The target is a bacterial four-helix bundle protein.

Target sequence: MRSATSIGANANEASAAQTKKDFIAKMAISSKEARETHYWLRLLQKSQLVPLDYNDYILQIEELIRIITAIVKTSQNNLKR

Starting antibody Fv, with heavy (H:) and light (L:) chains each numbered sequentially: VH: QVQLQESGPGLVKPSETLSLTCTVSGFTDIFDIDHWVRQAPGKGLEWLGVILRNGLALYNTPFTSRLTISVDTSKNQFSLKLSSVTAADTAVYYCARSGAGYFDHWGQGTLVTVSS VL: EIVLTQSPDFQSVTPKEKVTITCRASQSVSSILHWYQQKPDQSPKLLIKHATTLQSGIPSRFSGSGSGTDFTLTINSLEAEDAATYYCQQSGGLPRTFGQGTKLEIK

Folding the sequences together gives this model.
């Protein structure tokens, strides 16, 4: 709910896409927030509530999720030692 | 518009630490993901590691014990330190930026020679 | 680690001919494979992203195809300026890896 409202508000105000990309990335640093951001970007793309091309944002968040996931997995393996 | 530039010593003695800095100019957002890549003379490209703006890093497996990548967001810089270098570490070192997995921005590259 | 194997390692080609370079991944990378051109003493230059998408500013004679494990870069009508080394790179897995390169020379 809060994440959906925050993403929606920022997407609506995004005449400068770089500023909104910066906000989305800050919210998506943790694995949980990154996956939630991914979900809402796909919803915005499907609904076109704000008529933008979200493909690049989705590809970027997917790359971030892959990197964060690998970092977490490496950290968990190091703790098992 | 975005430009990356490597800086640091071009000659490093064996067993010492190779240290490089990449300075980014132009617009930067936090979806920009920064990497180090190197290329030994006459050889292919080798990915060294990645750093996120929050300071989290991941290193290619052979380098996990010797490599540190760090970021200074206030200076728009990220750096590489590779310890205990040998002649095998002689290469052109590139900083590079990705957003969606591909490297669309590269520095000019800087040759670092490891020699006595 | 996902190993990318390019073929051929080297090819001497005549201008205006069609050139095909392949990249085979040791495991599926879906469509998350990219192609670069590198000329001597220069940084790599992105040509194709996500298997098939031409990067802005790249001539339309370049195209990419494939998914999963088998990928192809095609130059439909080779120009003299296309003499370079070509690399594939995957971002479907970590660590990120590059193919060993394919060097093209003009006959």
């Amino acid at each position: 709910m809060r994440s959906a409202t925050s993403i929606g508000a920022n997407a609506n105000e995004a005449s400068a896409a770089q500023t909104k990309k910066d906000f989305i990335a800050k919210m998506a640093i943790s694995s949980k927030e990154a996956r939630e951001t991914h979900y809402w970007l796909r919803l915005l793309q499907k609904s076109q509530l704000v008529p933008l091309d979200y493909n690049d944002y989705i590809l970027q968040i997917e790359e971030l999720i892959r990197i964060i996931t690998a970092i977490v997995k490496t950290s968990q393996n190091n703790l098992k030692r | 518009q975005v430009q990356l530039q490597e800086s640091g010593p071009g000659l490093v003695k064996p067993s010492e630490t190779l240290s490089l800095t990449c300075t980014v100019s132009g617009f930067t957002d936090i979806f920009d993901i920064d990497h180090w890549v190197r290329q030994a003379p006459g050889k292919g490209l080798e990915w060294l590691g990645v750093i996120l703006r929050n300071g989290l890093a991941l290193y290619n497996t052979p380098f996990t014990s010797r490599l540190t990548i760090s970021v200074d967001t206030s200076k728009n810089q990220f750096s590489l330190k590779l310890s205990s270098v040998t002649a095998a570490d002689t290469a052109v070192y590139y900083c590079a930026r990705s957003g969606a997995g591909y490297f669309d921005h590269w520095g000019q590259g800087t040759l670092v020679t490891v020699s006595s | 680690e996902i190993v990318l194997t390019q073929s051929p390692d080297f090819q001497s080609v005549t201008p205006k001919e069609k050139v095909t370079i392949t990249c085979r991944a040791s495991q599926s990378v879906s469509s998350i494979l990219h192609w670069y051109q590198q000329k001597p003493d220069q940084s790599p230059k992105l040509l194709i992203k996500h298997a098939t998408t031409l990067q802005s500013g790249i001539p339309s004679r370049f195209s990419g195809s494939g998914s999963g494990t088998d990928f192809t870069l095609t130059i439909n009508s080779l120009e003299a300026e296309d003499a370079a080394t070509y690399y594939c790179q995957q971002s479907g897995g970590l660590p990120r890896t590059f193919g060993q390169g394919t060097k093209l020379e003009i006959k």

All structures and binding effects here are model predictions, so experiments might show something different.

## Mutant 1: H:Leu52 and H:Asn54

H:Leu52→Asn + H:Asn54→Glu alters CDR-H2 of the starting design, our first baseline. H:Leu52 rests against target Leu64, Ile67 and Ile71, while H:Asn54 only grazes target Ile29.

Predicted binding is far weaker, and the pair is dropped. The antibody has no reliable placement on the target. A polar amide probably suits this hydrophobic patch poorly, although the added charge could also contribute.

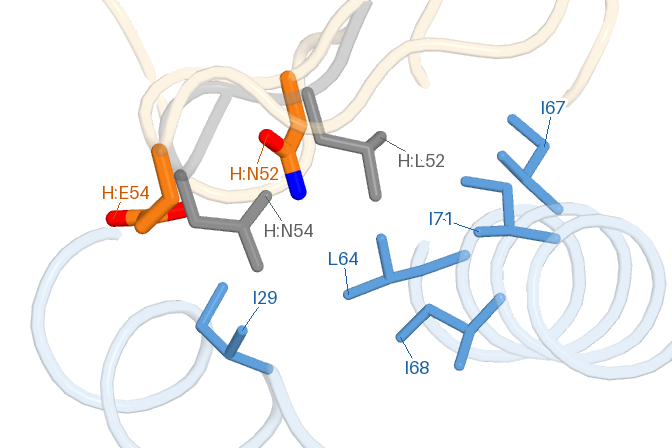
H:Leu52→Asn + H:Asn54→Glu overlaid on the baseline pose, with old side chains gray, new ones orange, and target Ile29, Leu64, Ile67 and Ile71 blue. Each close-up shows one of several predicted models, with close polar atoms joined by dashes; the discussion ignores those that don't recur across predictions.

## Mutant 2: H:Gly101

H:Gly101→Arg puts a long, positive side chain on a CDR-H3 residue that lightly touches target Glu63.

Predicted affinity falls, so glycine stays. Pairing with the glutamate might seem attractive, but no dependable bound structure emerges, and the cause of the loss remains unclear.

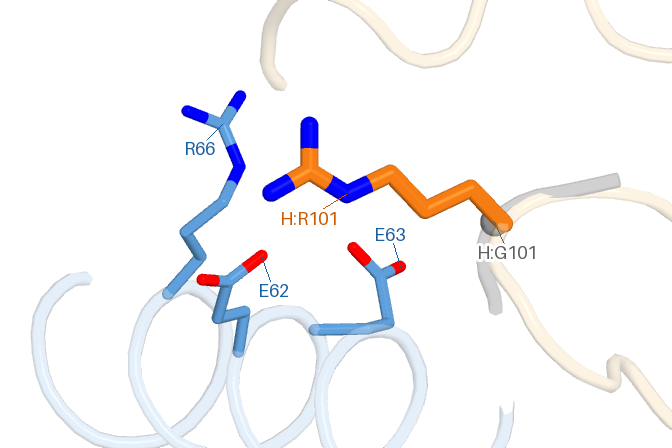
H:Gly101→Arg beside target Glu62, Glu63 and Arg66.

## Mutant 3: H:Phe27 and H:Leu56

In H:Phe27→Tyr + H:Leu56→Val, the CDR-H1 phenylalanine has no persistent target contact, and the CDR-H2 leucine just reaches target Ile71.

The mutant ranks about the same, and the baseline stands. H:Tyr27 also lacks a steady partner, while H:Val56 settles against target Ile71. That extra packing appears to count for little.

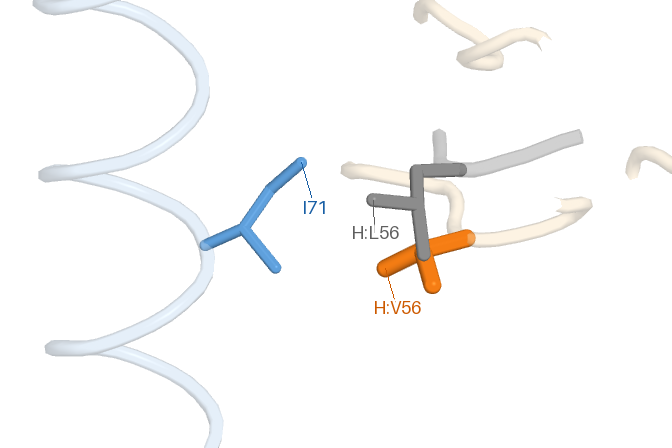
H:Leu56→Val next to target Ile71.

## Mutant 4: H:Phe31 and H:Gly99

H:Phe31→Thr + H:Gly99→Asn changes two loops. In CDR-H1, the phenylalanine lies against target Ile24, Ala25, Gln60 and Ile61. In CDR-H3, the glycine skims target Gln60 and Glu63.

The modelled interaction gets stronger, and this mutant becomes the baseline. H:Thr31 keeps only the contact with target Gln60, while H:Asn99 both packs against that glutamine and hydrogen-bonds to it. Amides make good partners for each other, so the new bond may outweigh the lost aromatic packing, but neither mutation is tested alone.

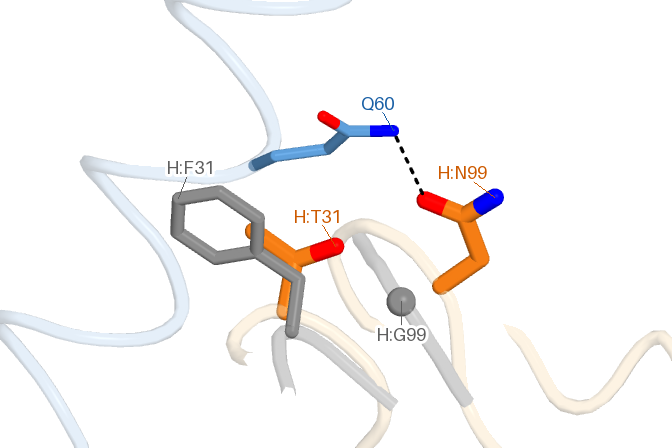
H:Phe31→Thr + H:Gly99→Asn around target Gln60, with the previous binder overlaid on the new pose.

## Mutant 5: H:Leu52 and H:Ala57

H:Leu52→Tyr + H:Ala57→Leu enlarges two CDR-H2 residues. In this baseline, the leucine contacts target Ile67 and Ile71, and the alanine brushes Ile71.

The result is a large predicted loss, and both are discarded. No convincing complex is found. The larger side chains may crowd the target helix, though their separate effects are unknown.

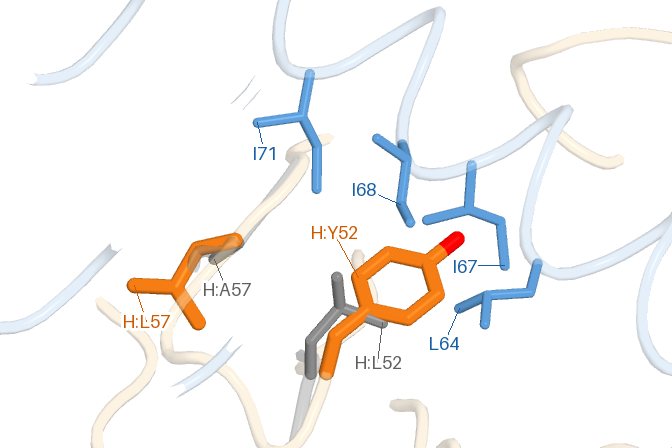
H:Leu52→Tyr + H:Ala57→Leu overlaid on the baseline pose, near target Leu64, Ile67, Ile68 and Ile71.

## Mutant 6: H:Asn99 and L:Leu94

H:Asn99→Gln + L:Leu94→Tyr lengthens the amide bonded to target Gln60 and replaces a CDR-L3 leucine that sits on target Ile67 and Ala70.

This mutant ranks worse and is set aside. H:Gln99 retains the hydrogen bond to target Gln60 but loses the packing. L:Tyr94 keeps the leucine's contacts and adds a hydrogen bond to target Glu63. A poorer fit at either site could outweigh that extra bond.

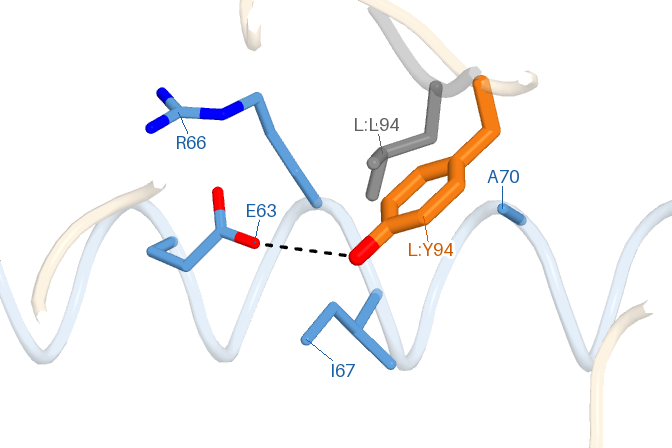
L:Leu94→Tyr with target Glu63, Arg66, Ile67 and Ala70.

## Mutant 7: L:Ser91

L:Ser91→Met replaces a small CDR-L3 residue linked to target Arg66 by a backbone hydrogen bond.

Predicted binding is weaker, so serine remains. Methionine loses the bond and makes only glancing contact with target Glu63 and Arg66. The heavy chain is affected too: H:Leu52 loses target Ile71, and target Gln60 loses its bond to H:Asn99 and its packing with H:Ala100. In exchange, Gln60 gains backbone hydrogen bonds with H:Thr31 and H:Ala100, and H:Ile33 meets target Glu63. The longer side chain seems to shift the interface into a less favorable arrangement.

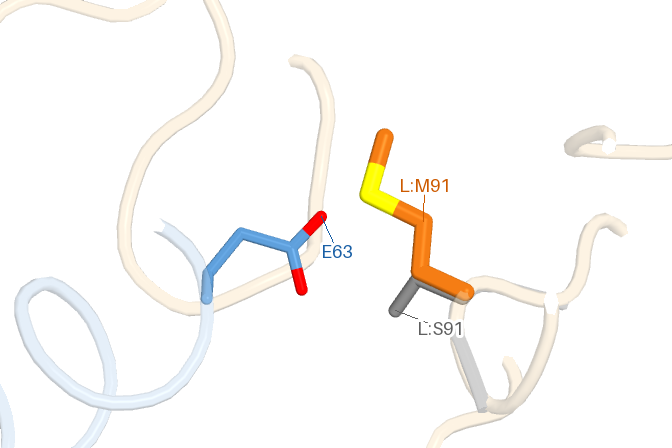
L:Ser91→Met near target Glu63, with the previous binder overlaid on the new pose.

## Mutant 8: H:Val50

H:Val50→Asp introduces a carboxylate where the CDR-H2 valine presses against target Ile67.

Predicted affinity falls steeply, and valine is retained. The mutant cannot be placed with confidence. Burying a charge against isoleucine would strip away its water without supplying a polar partner, a likely reason for the loss.

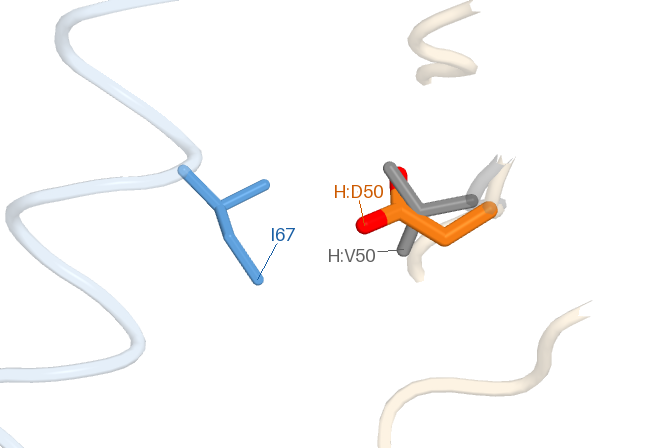
H:Val50→Asp overlaid on the baseline pose, beside target Ile67.

## Mutant 9: H:Leu58 and H:Gly101

H:Leu58→Met + H:Gly101→Ser changes a CDR-H2 leucine lying on target Ala70 and Thr74, along with the glycine at the edge of target Glu63.

The modelled interaction gets much weaker, leaving the baseline as it is. There is no trustworthy structure to inspect. Flexible methionine may fit less well than branched leucine, or serine may disturb the CDR-H3 backbone, and this pair cannot distinguish the two.

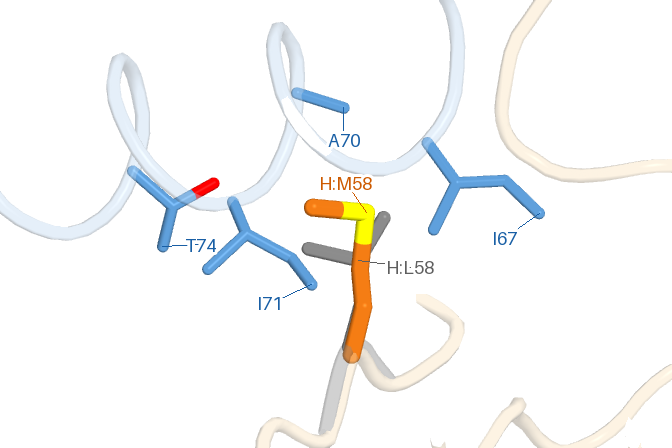
H:Leu58→Met overlaid on the baseline pose, with target Ile67, Ala70, Ile71 and Thr74.

## Mutant 10: H:Leu56 and H:Ala57

H:Leu56→Gly + H:Ala57→Thr alters neighbors in CDR-H2. In the current baseline, the leucine nestles against target Phe23, Met27 and Ile71, while the alanine scarcely reaches Ile71.

The pair brings a predicted gain and is carried forward. H:Gly56 only grazes target Phe23 and Ile71, and H:Thr57 touches Ile71 as lightly as alanine does. These contacts do not explain the gain, though a change in the loop's preferred shape is possible.

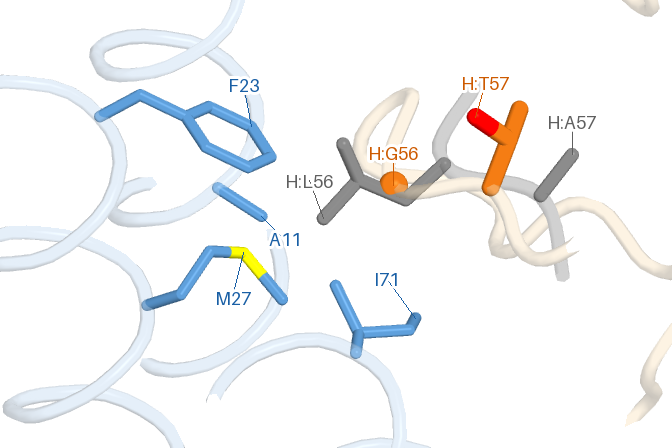
H:Leu56→Gly + H:Ala57→Thr with target Ala11, Phe23, Met27 and Ile71.

## Mutant 11: H:Val50 and H:Gly101

H:Val50→Trp + H:Gly101→His substitutes rings for the valine on target Ile67 and the glycine just touching target Glu63.

The mutant ranks far worse and is not kept. Its binding geometry is unresolved. Tryptophan is plausibly too large for the valine's space, although histidine may add to the penalty.

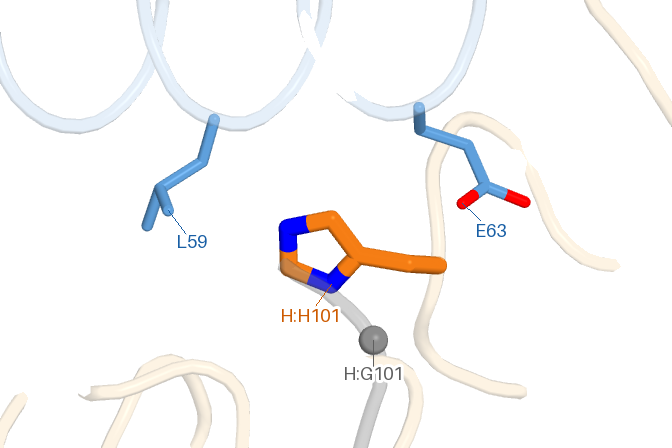
H:Gly101→His near target Leu59 and Glu63.

## Mutant 12: H:Val50

H:Val50→Phe changes only the valine that meets target Ile67, keeping the site hydrophobic.

Predicted binding is much weaker, with no well-defined complex, and valine again stays. Together with the aspartate mutant, this suggests that the site needs a side chain that is compact as well as nonpolar.

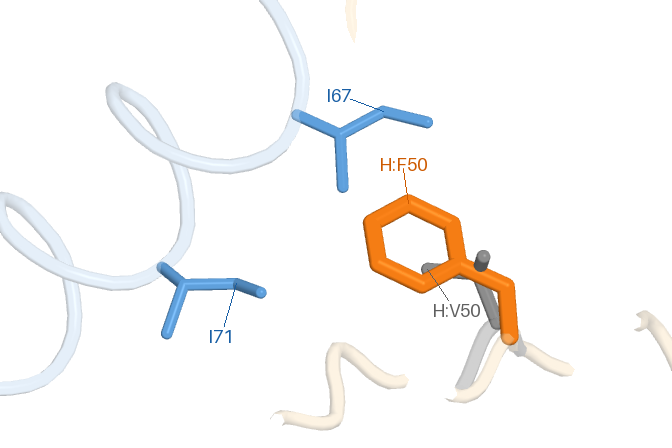
H:Val50→Phe overlaid on the baseline pose, beside target Ile67 and Ile71.

## Mutant 13: H:Leu52 and L:Ser91

H:Leu52→Ile + L:Ser91→Val introduces two β-branched residues. The leucine currently spans target Leu64, Ile67 and Ile71, and the serine has its backbone hydrogen bond with target Arg66.

Predicted affinity is essentially unchanged, so the baseline holds. H:Ile52 covers target Leu64, Ile68 and Ile71, apparently serving the hydrophobic patch much as leucine does. L:Val91 loses the bond and merely skims target Glu63 and Arg66. Losing that bond may therefore not be the whole explanation for the earlier methionine result.

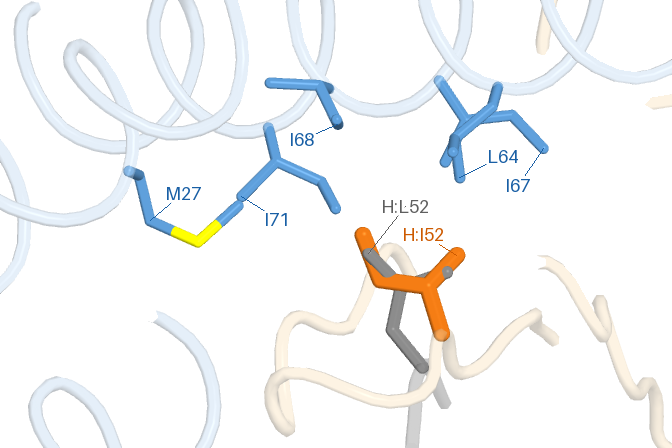
H:Leu52→Ile among target Met27, Leu64, Ile67, Ile68 and Ile71.

## Mutant 14: H:Thr31 and H:Gly101

H:Thr31→Leu + H:Gly101→Lys replaces two residues that now make only faint contact, with target Gln60 and Glu63 respectively.

There is no clear predicted gain or loss, and neither mutation is adopted. H:Leu31 packs against target Leu64 and forms a backbone hydrogen bond with Gln60. H:Lys101 lies along target Leu59 and Glu63, with a salt bridge to Glu62 and a backbone hydrogen bond to Glu63.

Further contacts appear elsewhere, but H:Leu52 loses target Ile71 and H:Leu58 loses target Thr74. Gains at one end of the helix may cancel losses at the other. Evidently H:101 can accommodate a long, positive side chain in some settings.

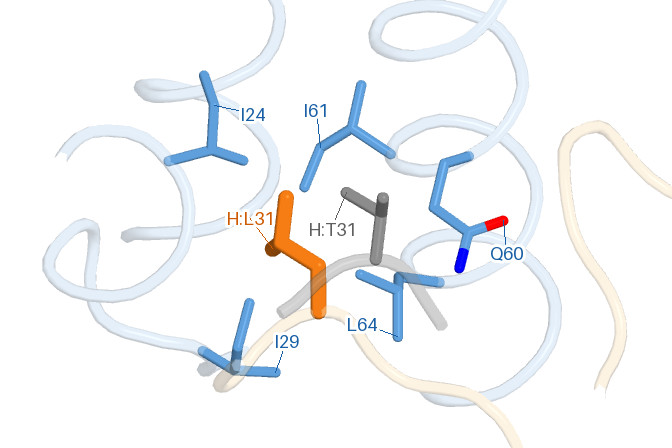
H:Thr31→Leu near target Ile24, Gln60, Ile61 and Leu64, with the previous binder overlaid on the new pose.

## Mutant 15: L:Arg96

L:Arg96→Tyr removes a CDR-L3 charge that forms a salt bridge with target Glu63 and also lies close to target Arg66.

Predicted affinity rises, and tyrosine joins the baseline. It hydrogen-bonds to target Glu63, which also gains a hydrogen bond with H:Ser98 and backbone hydrogen bonds with H:Ala100 and H:Gly101. A neutral donor probably relieves the repulsion from target Arg66 while letting CDR-H3 help satisfy the glutamate.

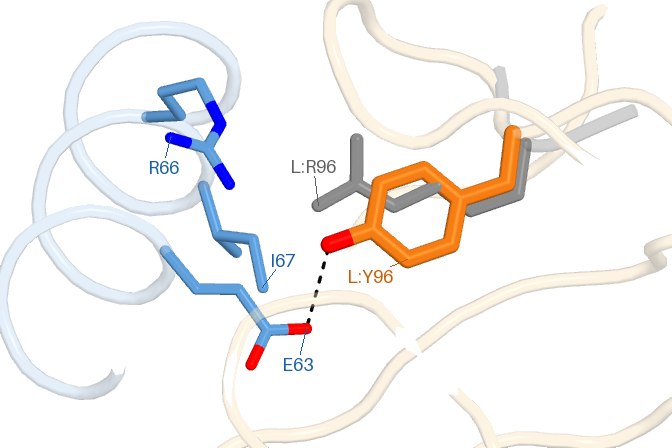
L:Arg96→Tyr with target Glu63, Arg66 and Ile67.

## Mutant 16: H:Val50 and H:Ala100

H:Val50→Ile + H:Ala100→Leu adds aliphatic bulk at two sites. The valine contacts target Ile67. The alanine sits against target Leu59 and Gln60 and shares a backbone hydrogen bond with Glu63.

A large predicted loss follows, and the pair is rejected. No reliable pose is obtained. One or both sites may be too tight for the added carbons.

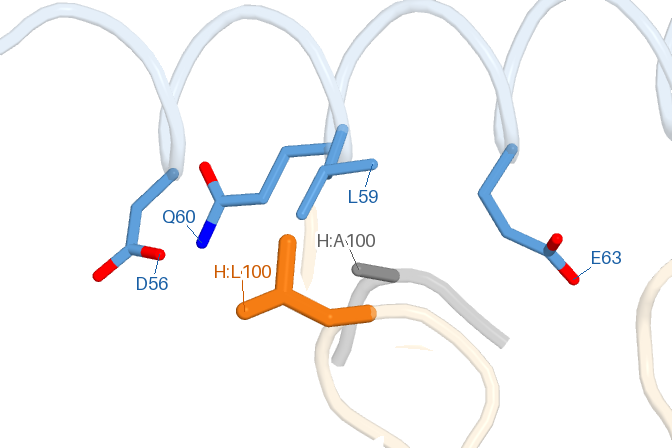
H:Ala100→Leu among target Asp56, Leu59, Gln60 and Glu63.

## What the predictions favor

The best design is mutant 15, which carries H:Phe31→Thr + H:Leu56→Gly + H:Ala57→Thr + H:Gly99→Asn + L:Arg96→Tyr. It ranks far better than the start, and its interface is predicted with moderate confidence.

Final sequences: VH: QVQLQESGPGLVKPSETLSLTCTVSGFTDITDIDHWVRQAPGKGLEWLGVILRNGGTLYNTPFTSRLTISVDTSKNQFSLKLSSVTAADTAVYYCARSNAGYFDHWGQGTLVTVSS VL: EIVLTQSPDFQSVTPKEKVTITCRASQSVSSILHWYQQKPDQSPKLLIKHATTLQSGIPSRFSGSGSGTDFTLTINSLEAEDAATYYCQQSGGLPYTFGQGTKLEIK

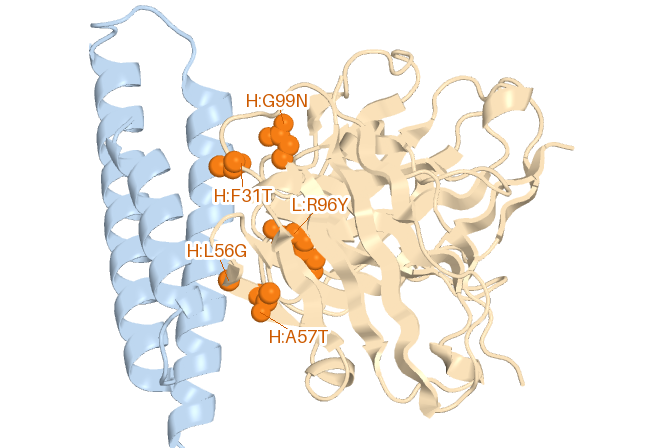
The final complex, with the target pale blue, the binder pale orange and side chains that differ from the start as orange spheres.

The predictions favor aliphatic side chains of modest size along the target's largely hydrophobic stripe of Leu64, Ile67, Ala70, Ile71 and Thr74. H:Ile33, H:Val50, H:Leu52, H:Leu58 and L:Leu94 cover it. Valine is preferred at H:50, where aspartate or phenylalanine alone causes a large predicted loss. H:52 appears to accept leucine or isoleucine. Asparagine or tyrosine there, methionine at H:58 and isoleucine at H:50 all warrant caution, although each is seen only in a double mutant.

Beside the stripe, the predictions favor neutral hydrogen-bonding groups. H:Asn99 pairs with target Gln60, while L:Tyr96, H:Ser98 and the backbone at H:Ala100 and H:Gly101 surround target Glu63. Arginine at L:96, close to target Arg66, is best avoided despite its salt bridge. Small residues are the safer choice at L:91, next to target Arg66, and at H:100, which joins L:His50 against target Leu59.

At the margins, the favored pairs include threonine at H:31 and glycine at H:56, both of which give up packing. Overall, the modelled target rewards a close aliphatic fit and well-placed neutral donors more than added bulk.